Designing a nanobody against an autophagy-related protein

The target is an autophagy-related protein with this sequence: MAKSSFKLEHPLERRQAESGRIREKYPDRVPVIVEKAERSDIPDIDKKKYLVPSDLTVVQFVYVVRKRIKLSAEKAIFVFVKNTLPPTAALMSAIYEENKDEDGFLYMTYSGENTFGSP

The binder starts as this nanobody, numbered sequentially rather than by an antibody scheme: AVQLQASGGGFVQPGGSLRLSCAASGFTVRDNDMGWFRQAPGKEREFVSSIISVIDYINYADSVKGRFTISRDNSKNTVYLQMNSLRAEDTATYYCAKIEPFSTDEDENYWGQGTQVTVSS

Computed backbone of the complex, before any changes:
């Protein structure tokens, strides 16, 4: 039941200030935090914070995450928002507006298994 | 070692055109993400354009959209910036970079030496 490590490392006021600054400076981008799911063997990601173009699709962003973690082409990745797989053809801006946190970030979790949730 | 050399700058009249080239070594342009940036005297370096290879995604700064075109030639390991309808405010040193997509951390970029573009009557 671990919370987002980004949320644990940064107080709410700081996270709100950061997302607000991003939205002001880059109005055509959405701020996204990408983290590995607990107990997954998939490679770790070394940077969590991304400014994602509003017109990028979920599947396009998943390819960027695959490249960032250097995942072998034969291995699966699943990217979750609030423990649910978002539609791959949806725009990241739509996912952001429906699912953004109170701190103004969209949180995405990746796993090598399509079994996110309770053990 | 990663090396990037921008070239093709020069003096041009307003409304003119230039094509910048960025020759890369130490990595393949085909498999990497590339960007163009510029810095005018006394100003911060600013984004101009990028190409994200894995998804064939091209992005432009609003100030250059419709006038500049990024492209690449994988056989020459080179990225280009075609600059049309140049304005005085386009005067800057232009840099190419190997970039990490959508990251805000400039320390992740590999910067080349720049080429000067001067737009003046």

Every structure and effect described here is a computed prediction, not a measurement.

Problem 1. Is predicted binding preserved, improved, or reduced following the binder replacement I55Q?

Solution. Greatly reduced. Binder Ile55, in the CDR2 loop, rests against target Gln60 and Tyr63 on a helix. With glutamine, the binder cannot be placed reliably. A polar amide is probably a poor substitute for a compact hydrocarbon on this surface. The starting design stays.

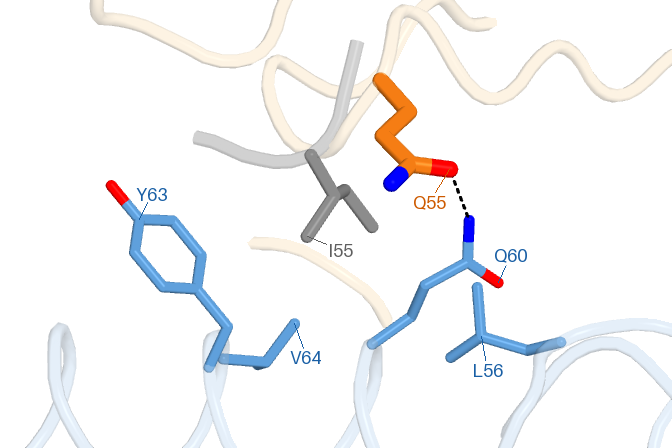
I55Q near target Gln60 and Tyr63, with the old side chain gray, the new one orange and target residues blue. Each close-up shows one of several predicted models, with close polar atoms joined by dashes; some don't hold up in repeat predictions, and the text doesn't count them.

Problem 2. What is the predicted net effect on binding when the best design so far is altered to give R30S/I55V/P101D?

Solution. A large net loss. Binder Arg30 has no stable contact to lose, but Ile55 meets target Gln60 and Tyr63, and Pro101 in CDR3 meets target Val64. Valine shortens one nonpolar contact and aspartate brings charge to another. Either could hurt, but the variant's position is uncertain and the effects cannot be separated.

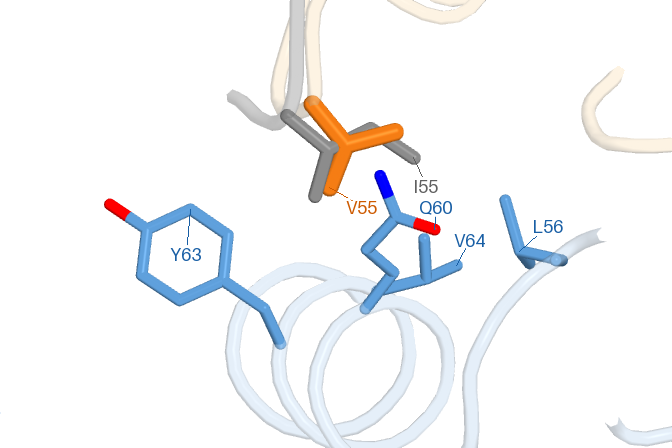
I55V beside target Leu56, Gln60, Tyr63 and Val64.

Problem 3. Compare Y57K/F102M/E108Y with the best design so far: which is expected to bind more tightly?

Solution. The best design so far, by a wide margin. Binder Tyr57 lies against target Pro53, Asp55 and Leu56; binder Phe102 sits among target Pro53, Leu56, Phe61 and Val64; and binder Glu108 forms a salt bridge with target Arg68. The variant gives up two rings and a negative charge at these sites and has no dependable placement.

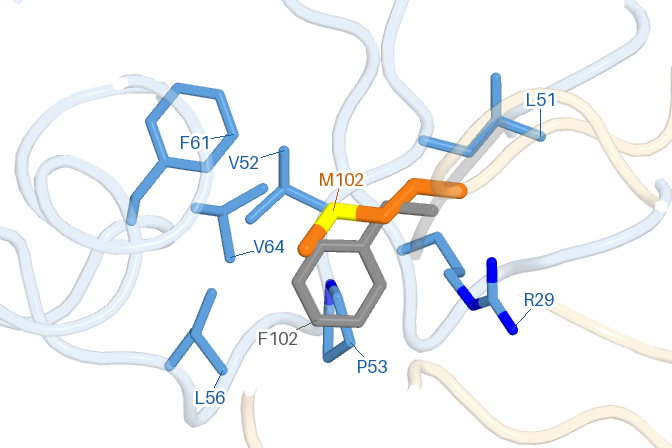
F102M among target Leu51, Pro53, Leu56, Phe61 and Val64.

Problem 4. Explain how F102N changes predicted binding.

Solution. It erodes binding severely. Binder Phe102 fills a hydrophobic pocket while its backbone hydrogen-bonds to that of target Leu51. Asparagine could in principle keep the backbone bond, yet no convincing complex emerges. This suggests that the pocket needs a large nonpolar side chain.

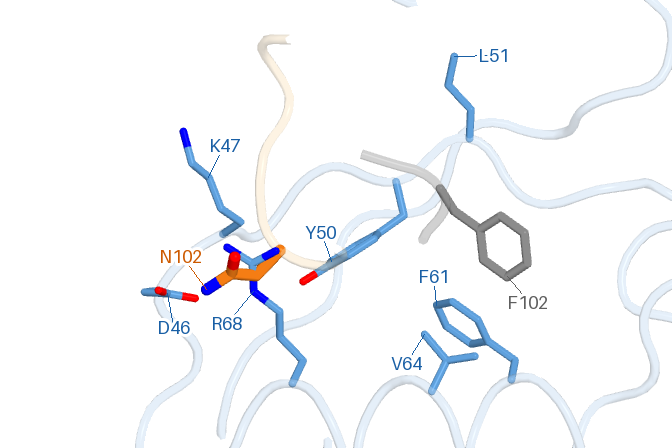
F102N laid onto the earlier design's pose, near target Leu51, Phe61 and Val64.

Problem 5. If we make Y57I, do we lose predicted affinity?

Solution. Yes, it falls steeply. Binder Tyr57 covers target Pro53 and Leu56 and hydrogen-bonds to target Asp55. Isoleucine offers neither ring nor hydroxyl, and its contacts cannot be assigned. Being hydrophobic is apparently not enough here.

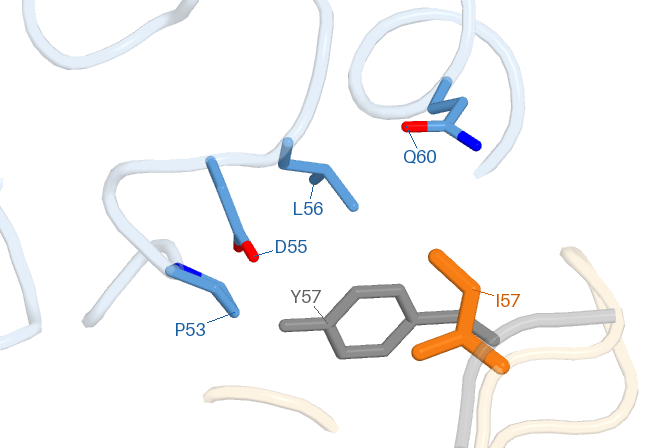
Y57I beside target Pro53, Asp55, Leu56 and Gln60.

Problem 6. How is modelled binding affected by N32D/P101R/F102R?

Solution. Very negatively. Binder Asn32 only grazes target Lys67, while binder Pro101 and Phe102 both lean on target Val64. Two arginines bring positive charge to a nonpolar patch near target Lys67 and Arg68. That may be why the variant finds no settled position, though the trial isolates no single cause.

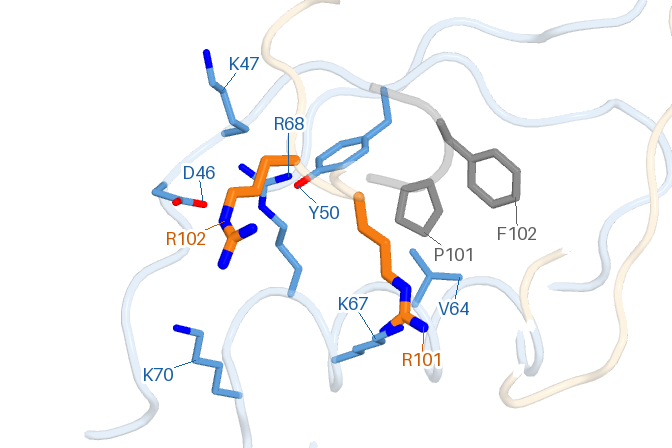
P101R/F102R laid onto the earlier design's pose, near target Val64, Lys67 and Arg68.

Problem 7. Is predicted binding preserved, improved, or reduced following E100Q/F102V/E108Y?

Solution. Reduced. Binder Glu100 and Glu108 each form a salt bridge with target Arg68, which their neutral replacements cannot do. Valine also offers the pocket less bulk than Phe102. Any of these might matter, but the new arrangement is too uncertain to tell.

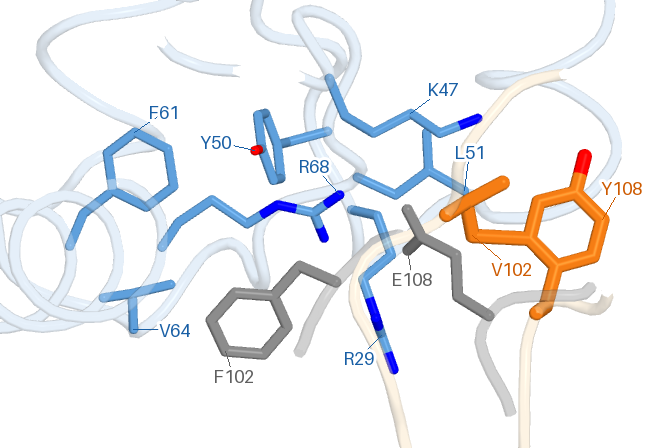
F102V/E108Y laid onto the earlier design's pose, near target Lys47, Phe61, Val64 and Arg68.

Problem 8. What net effect on binding is expected when the best design so far takes on P101M/T104M/D105E?

Solution. A net loss. In CDR3, Pro101 touches target Val64, Thr104 touches target Leu51, and Asp105 pairs with target Lys47. The variant yields no trustworthy contacts to compare. Glutamate keeps the charge, and losing proline's rigidity may loosen the loop, but that is only a guess.

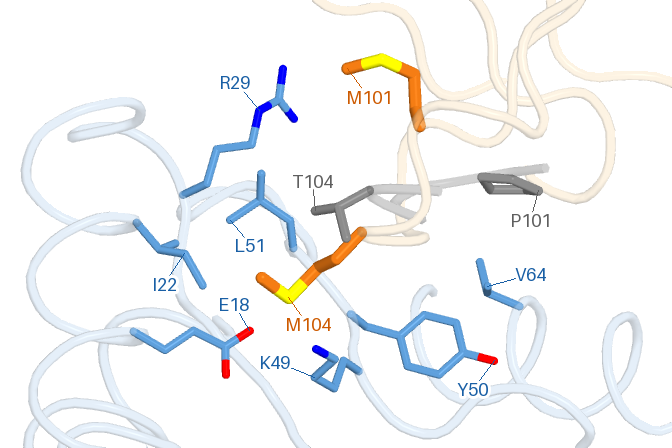
P101M/T104M near target Ile22, Lys49, Leu51 and Val64.

Problem 9. Which is predicted to bind more tightly, D31N/P101I/D105Q or the best design so far?

Solution. The best design so far. The variant shifts on the target. Binder Ile101 makes a backbone hydrogen bond to target Arg29 in place of proline's contact with Val64, and binder Phe102 picks up target Val52. Neither Asn31 nor Gln105 holds a steady contact, and the salt bridges from binder positions 33, 105 and 108 to target Lys67, Lys47 and Arg68 disappear. The gains seem not to cover the losses.

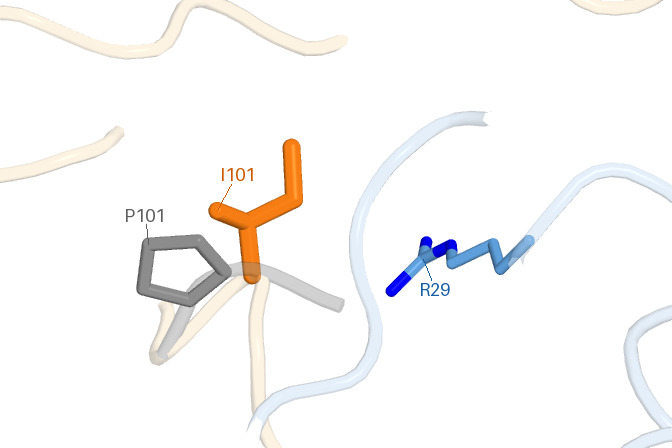
P101I beside target Arg29, with the old binder laid onto the new pose.

Problem 10. Say briefly how Y57K alone changes predicted binding.

Solution. It weakens binding greatly. Lysine might seem a partner for target Asp55, but the binder no longer adopts a clear position. A flexible, charged chain probably cannot cover target Pro53 and Leu56 as the tyrosine ring does. The starting design is still the best so far.

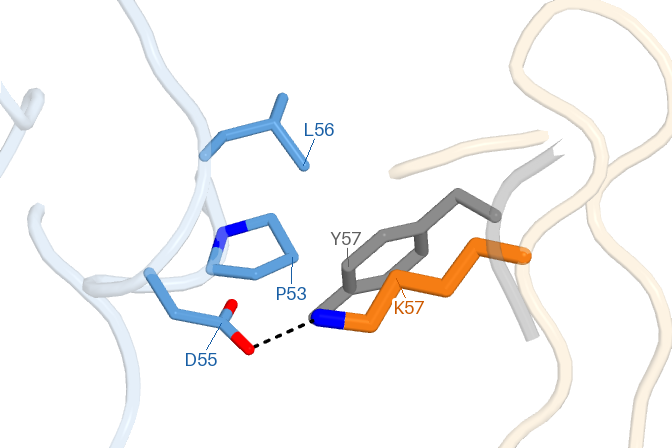
Y57K beside target Pro53, Asp55 and Leu56.

Problem 11. If we make V54I/Y57F/N59Y, do we lose predicted affinity?

Solution. No, we gain it, and all three replacements carry forward. Binder Ile54 rests on target Lys67, as valine does. Binder Phe57 keeps target Pro53 and Leu56 but gives up the hydrogen bond to Asp55, so the hydroxyl appears dispensable in this setting. Where binder Asn59 only brushes target Arg29, Tyr59 lies against target Arg29 and Pro53 and hydrogen-bonds to Asp28. This broader contact is a plausible source of the gain, but the credit belongs to the set.

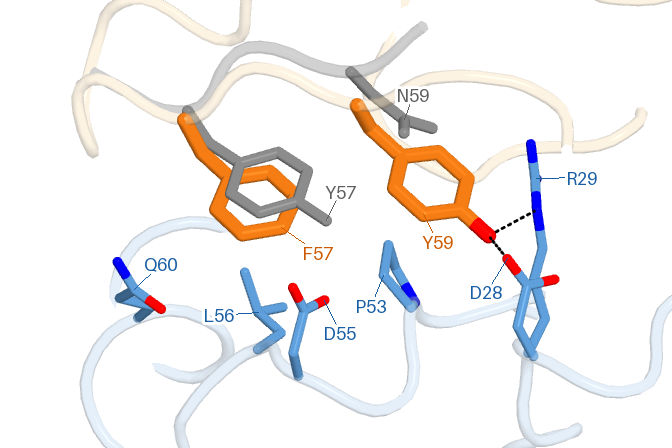
Y57F/N59Y near target Asp28, Arg29, Pro53, Asp55 and Leu56.

Problem 12. How is computed binding affected by Y59N/P101D/T104I?

Solution. Negatively, and by a lot. Reverting binder Tyr59 removes the side chain that reaches target Asp28, Arg29 and Pro53. Asp101 puts a charge where proline meets target Val64, and Ile104 alters the residue beside target Leu51. With no reliable model of the complex, the blame cannot be divided, and none is kept.

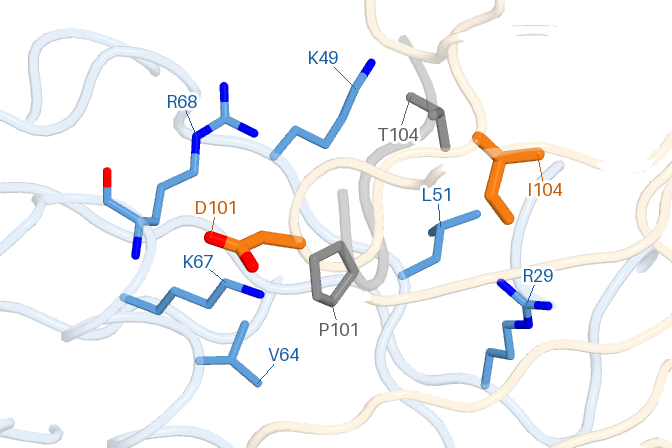
P101D/T104I laid onto the earlier design's pose, near target Lys49, Leu51 and Val64.

Problem 13. Is predicted binding preserved, improved, or reduced following D33S?

Solution. Improved, and D33S is kept. Binder Asp33 in CDR1 forms a salt bridge with target Lys67, whereas serine makes no lasting contact. Nearby, however, binder Ile54 gains target Tyr63 and Val64, and binder Ile55 also gains Val64. The smaller residue may let CDR2 settle against the helix. A surface salt bridge can be worth little, since water also satisfies both charges.

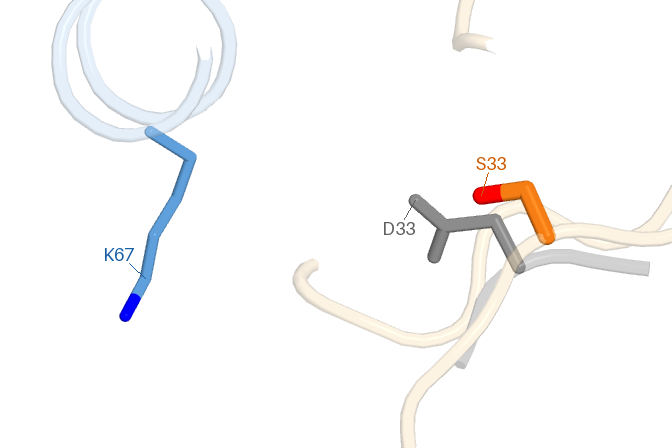
D33S beside target Lys67.

Problem 14. What is the predicted net effect on binding of adding T104W to the best design so far?

Solution. A net gain, and T104W carries forward. In this design, binder Thr104 touches just target Lys49 and Leu51. Tryptophan keeps both, reaches target Glu18, Ile22, Pro31, Tyr50 and Phe105, and makes a backbone-to-backbone hydrogen bond with Lys49. Binder Asp107 also gains a salt bridge to target Lys47. The large indole ring seems to fill a second pocket that threonine leaves mostly empty.

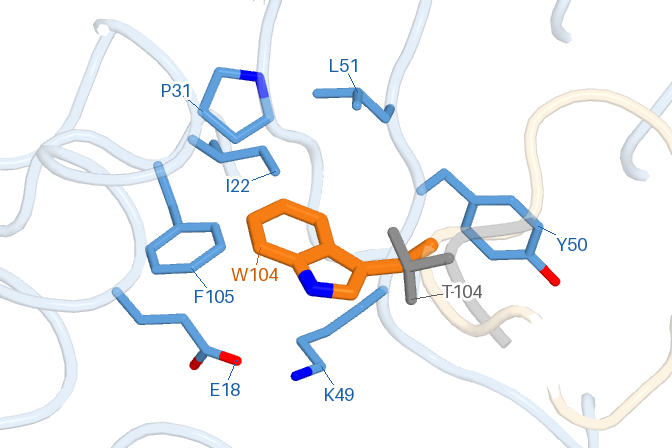
T104W among target Glu18, Ile22, Pro31, Lys49, Tyr50, Leu51 and Phe105.

Problem 15. Compare F57H with the best design so far: which is modelled to bind more tightly?

Solution. The best design so far, by a long way. Binder Phe57 covers target Pro53 and Leu56, while histidine merely skims target Asp55. Binder Ile55 also loses target Tyr63, and binder Phe102 loses target Phe61. A smaller, polar ring appears to suit this patch poorly and to unsettle its neighbours.

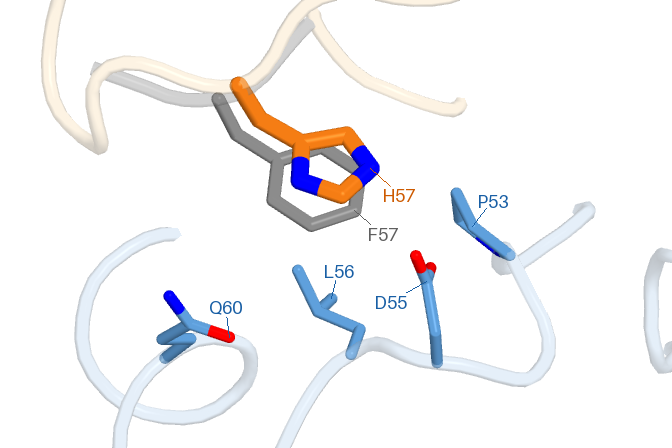
F57H beside target Pro53, Asp55, Leu56 and Gln60.

Problem 16. Explain how F102L changes expected binding.

Solution. It erodes binding, so Phe102 stays. Leucine retains the backbone bond to target Leu51 and the contacts with target Pro53, Phe61 and Val64, but trades Leu56 for Val52. It has the nonpolar character that asparagine lacks, yet probably fills the pocket less fully than phenylalanine.

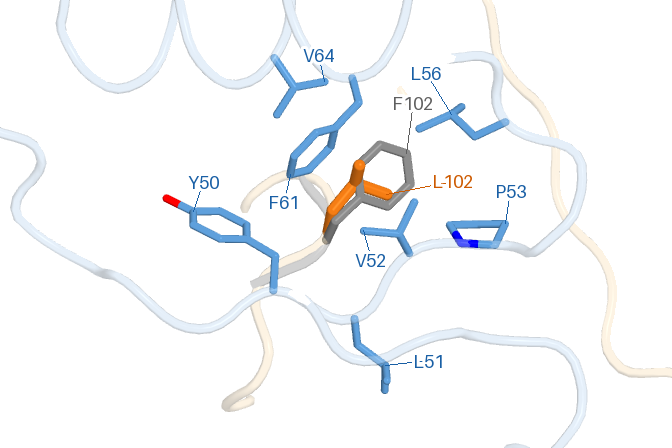
F102L among target Leu51, Val52, Pro53, Leu56, Phe61 and Val64.

Problem 17. If we make I55F, do we lose predicted affinity?

Solution. Yes, it drops sharply. Binder Ile55 sits on target Tyr63 and Val64, whereas phenylalanine sits on Gln60 and Tyr63. Binder Phe57 trades target Pro53 for Gln60, binder Tyr59 stops pressing on target Arg29, and binder Pro101 loses target Val64. The extra bulk seems to push nearby contacts out of place, and Ile55 is retained.

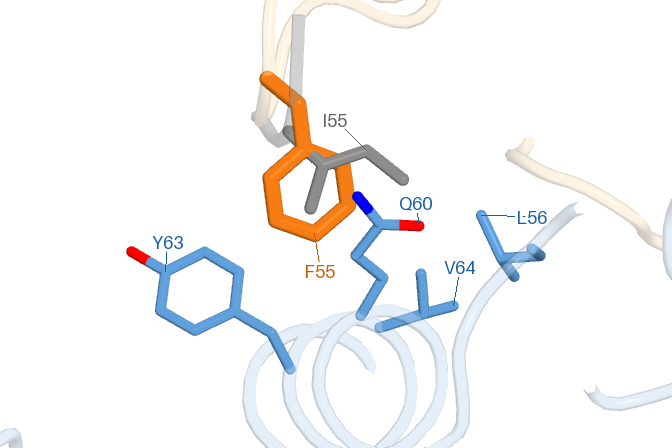
I55F beside target Leu56, Gln60, Tyr63 and Val64.

Problem 18. How is predicted binding affected by F57W?

Solution. Negatively, so Phe57 remains. Tryptophan touches target Pro53 and Leu56 just as phenylalanine does, but binder Tyr59 no longer lies against target Arg29. The larger ring gains no new partner and may crowd its neighbour.

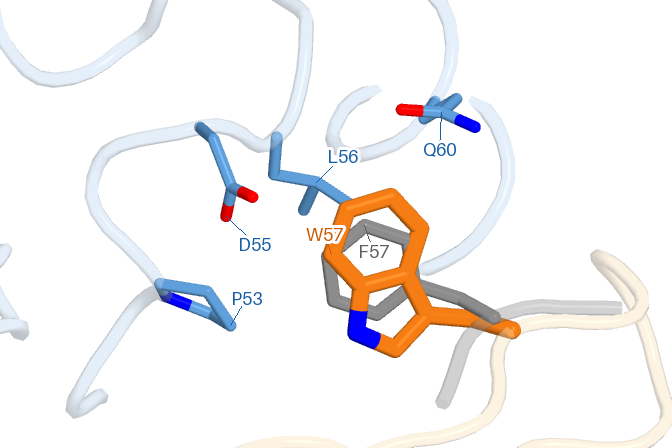
F57W beside target Pro53, Asp55, Leu56 and Gln60.

The best design overall is D33S/V54I/Y57F/N59Y/T104W. Its interface is modelled with confidence, and it is predicted to bind far better than the starting nanobody.

Its sequence is: AVQLQASGGGFVQPGGSLRLSCAASGFTVRDNSMGWFRQAPGKEREFVSSIISIIDFIYYADSVKGRFTISRDNSKNTVYLQMNSLRAEDTATYYCAKIEPFSWDEDENYWGQGTQVTVSS

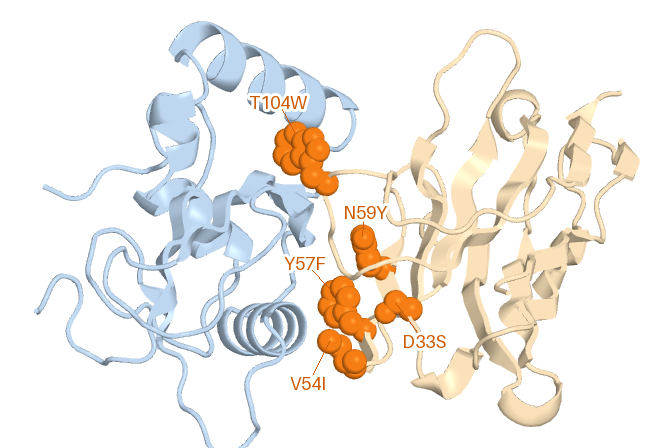
The whole final complex, with the target pale blue, the binder pale orange and the side chains that differ from the start as orange spheres.

For this target, the predictions favor two large aromatic anchors in CDR3. Binder Phe102 fills the pocket of target Pro53, Leu56, Phe61 and Val64, and binder Trp104 fills the one lined by target Ile22, Pro31, Leu51 and Phe105. Their backbones pair with the target strand at Leu51 and Lys49. Around them, binder Pro101 rests on target Val64, and the acidic binder residues Asp105, Asp107 and Glu108 meet target Lys47 and Arg68, although no trial tests these supporting residues singly.

In CDR2, the predictions favor isoleucines at 54 and 55 against target Tyr63 and Val64, a six-membered aromatic ring at 57 over target Pro53 and Leu56, and tyrosine at 59, whose hydrogen bond goes to target Arg29 in the final model. The support for Ile54 and Tyr59 comes only from combined replacements. At binder position 33, a small serine is preferred to a salt-bridging aspartate.

The predictions argue against polar or smaller side chains at binder position 102, polar or bulkier ones at 55, and aliphatic, charged, small polar or oversized substitutes for the ring at 57. Every variant that replaces Pro101 also fares worse, though always alongside other changes, so keeping it is the cautious choice.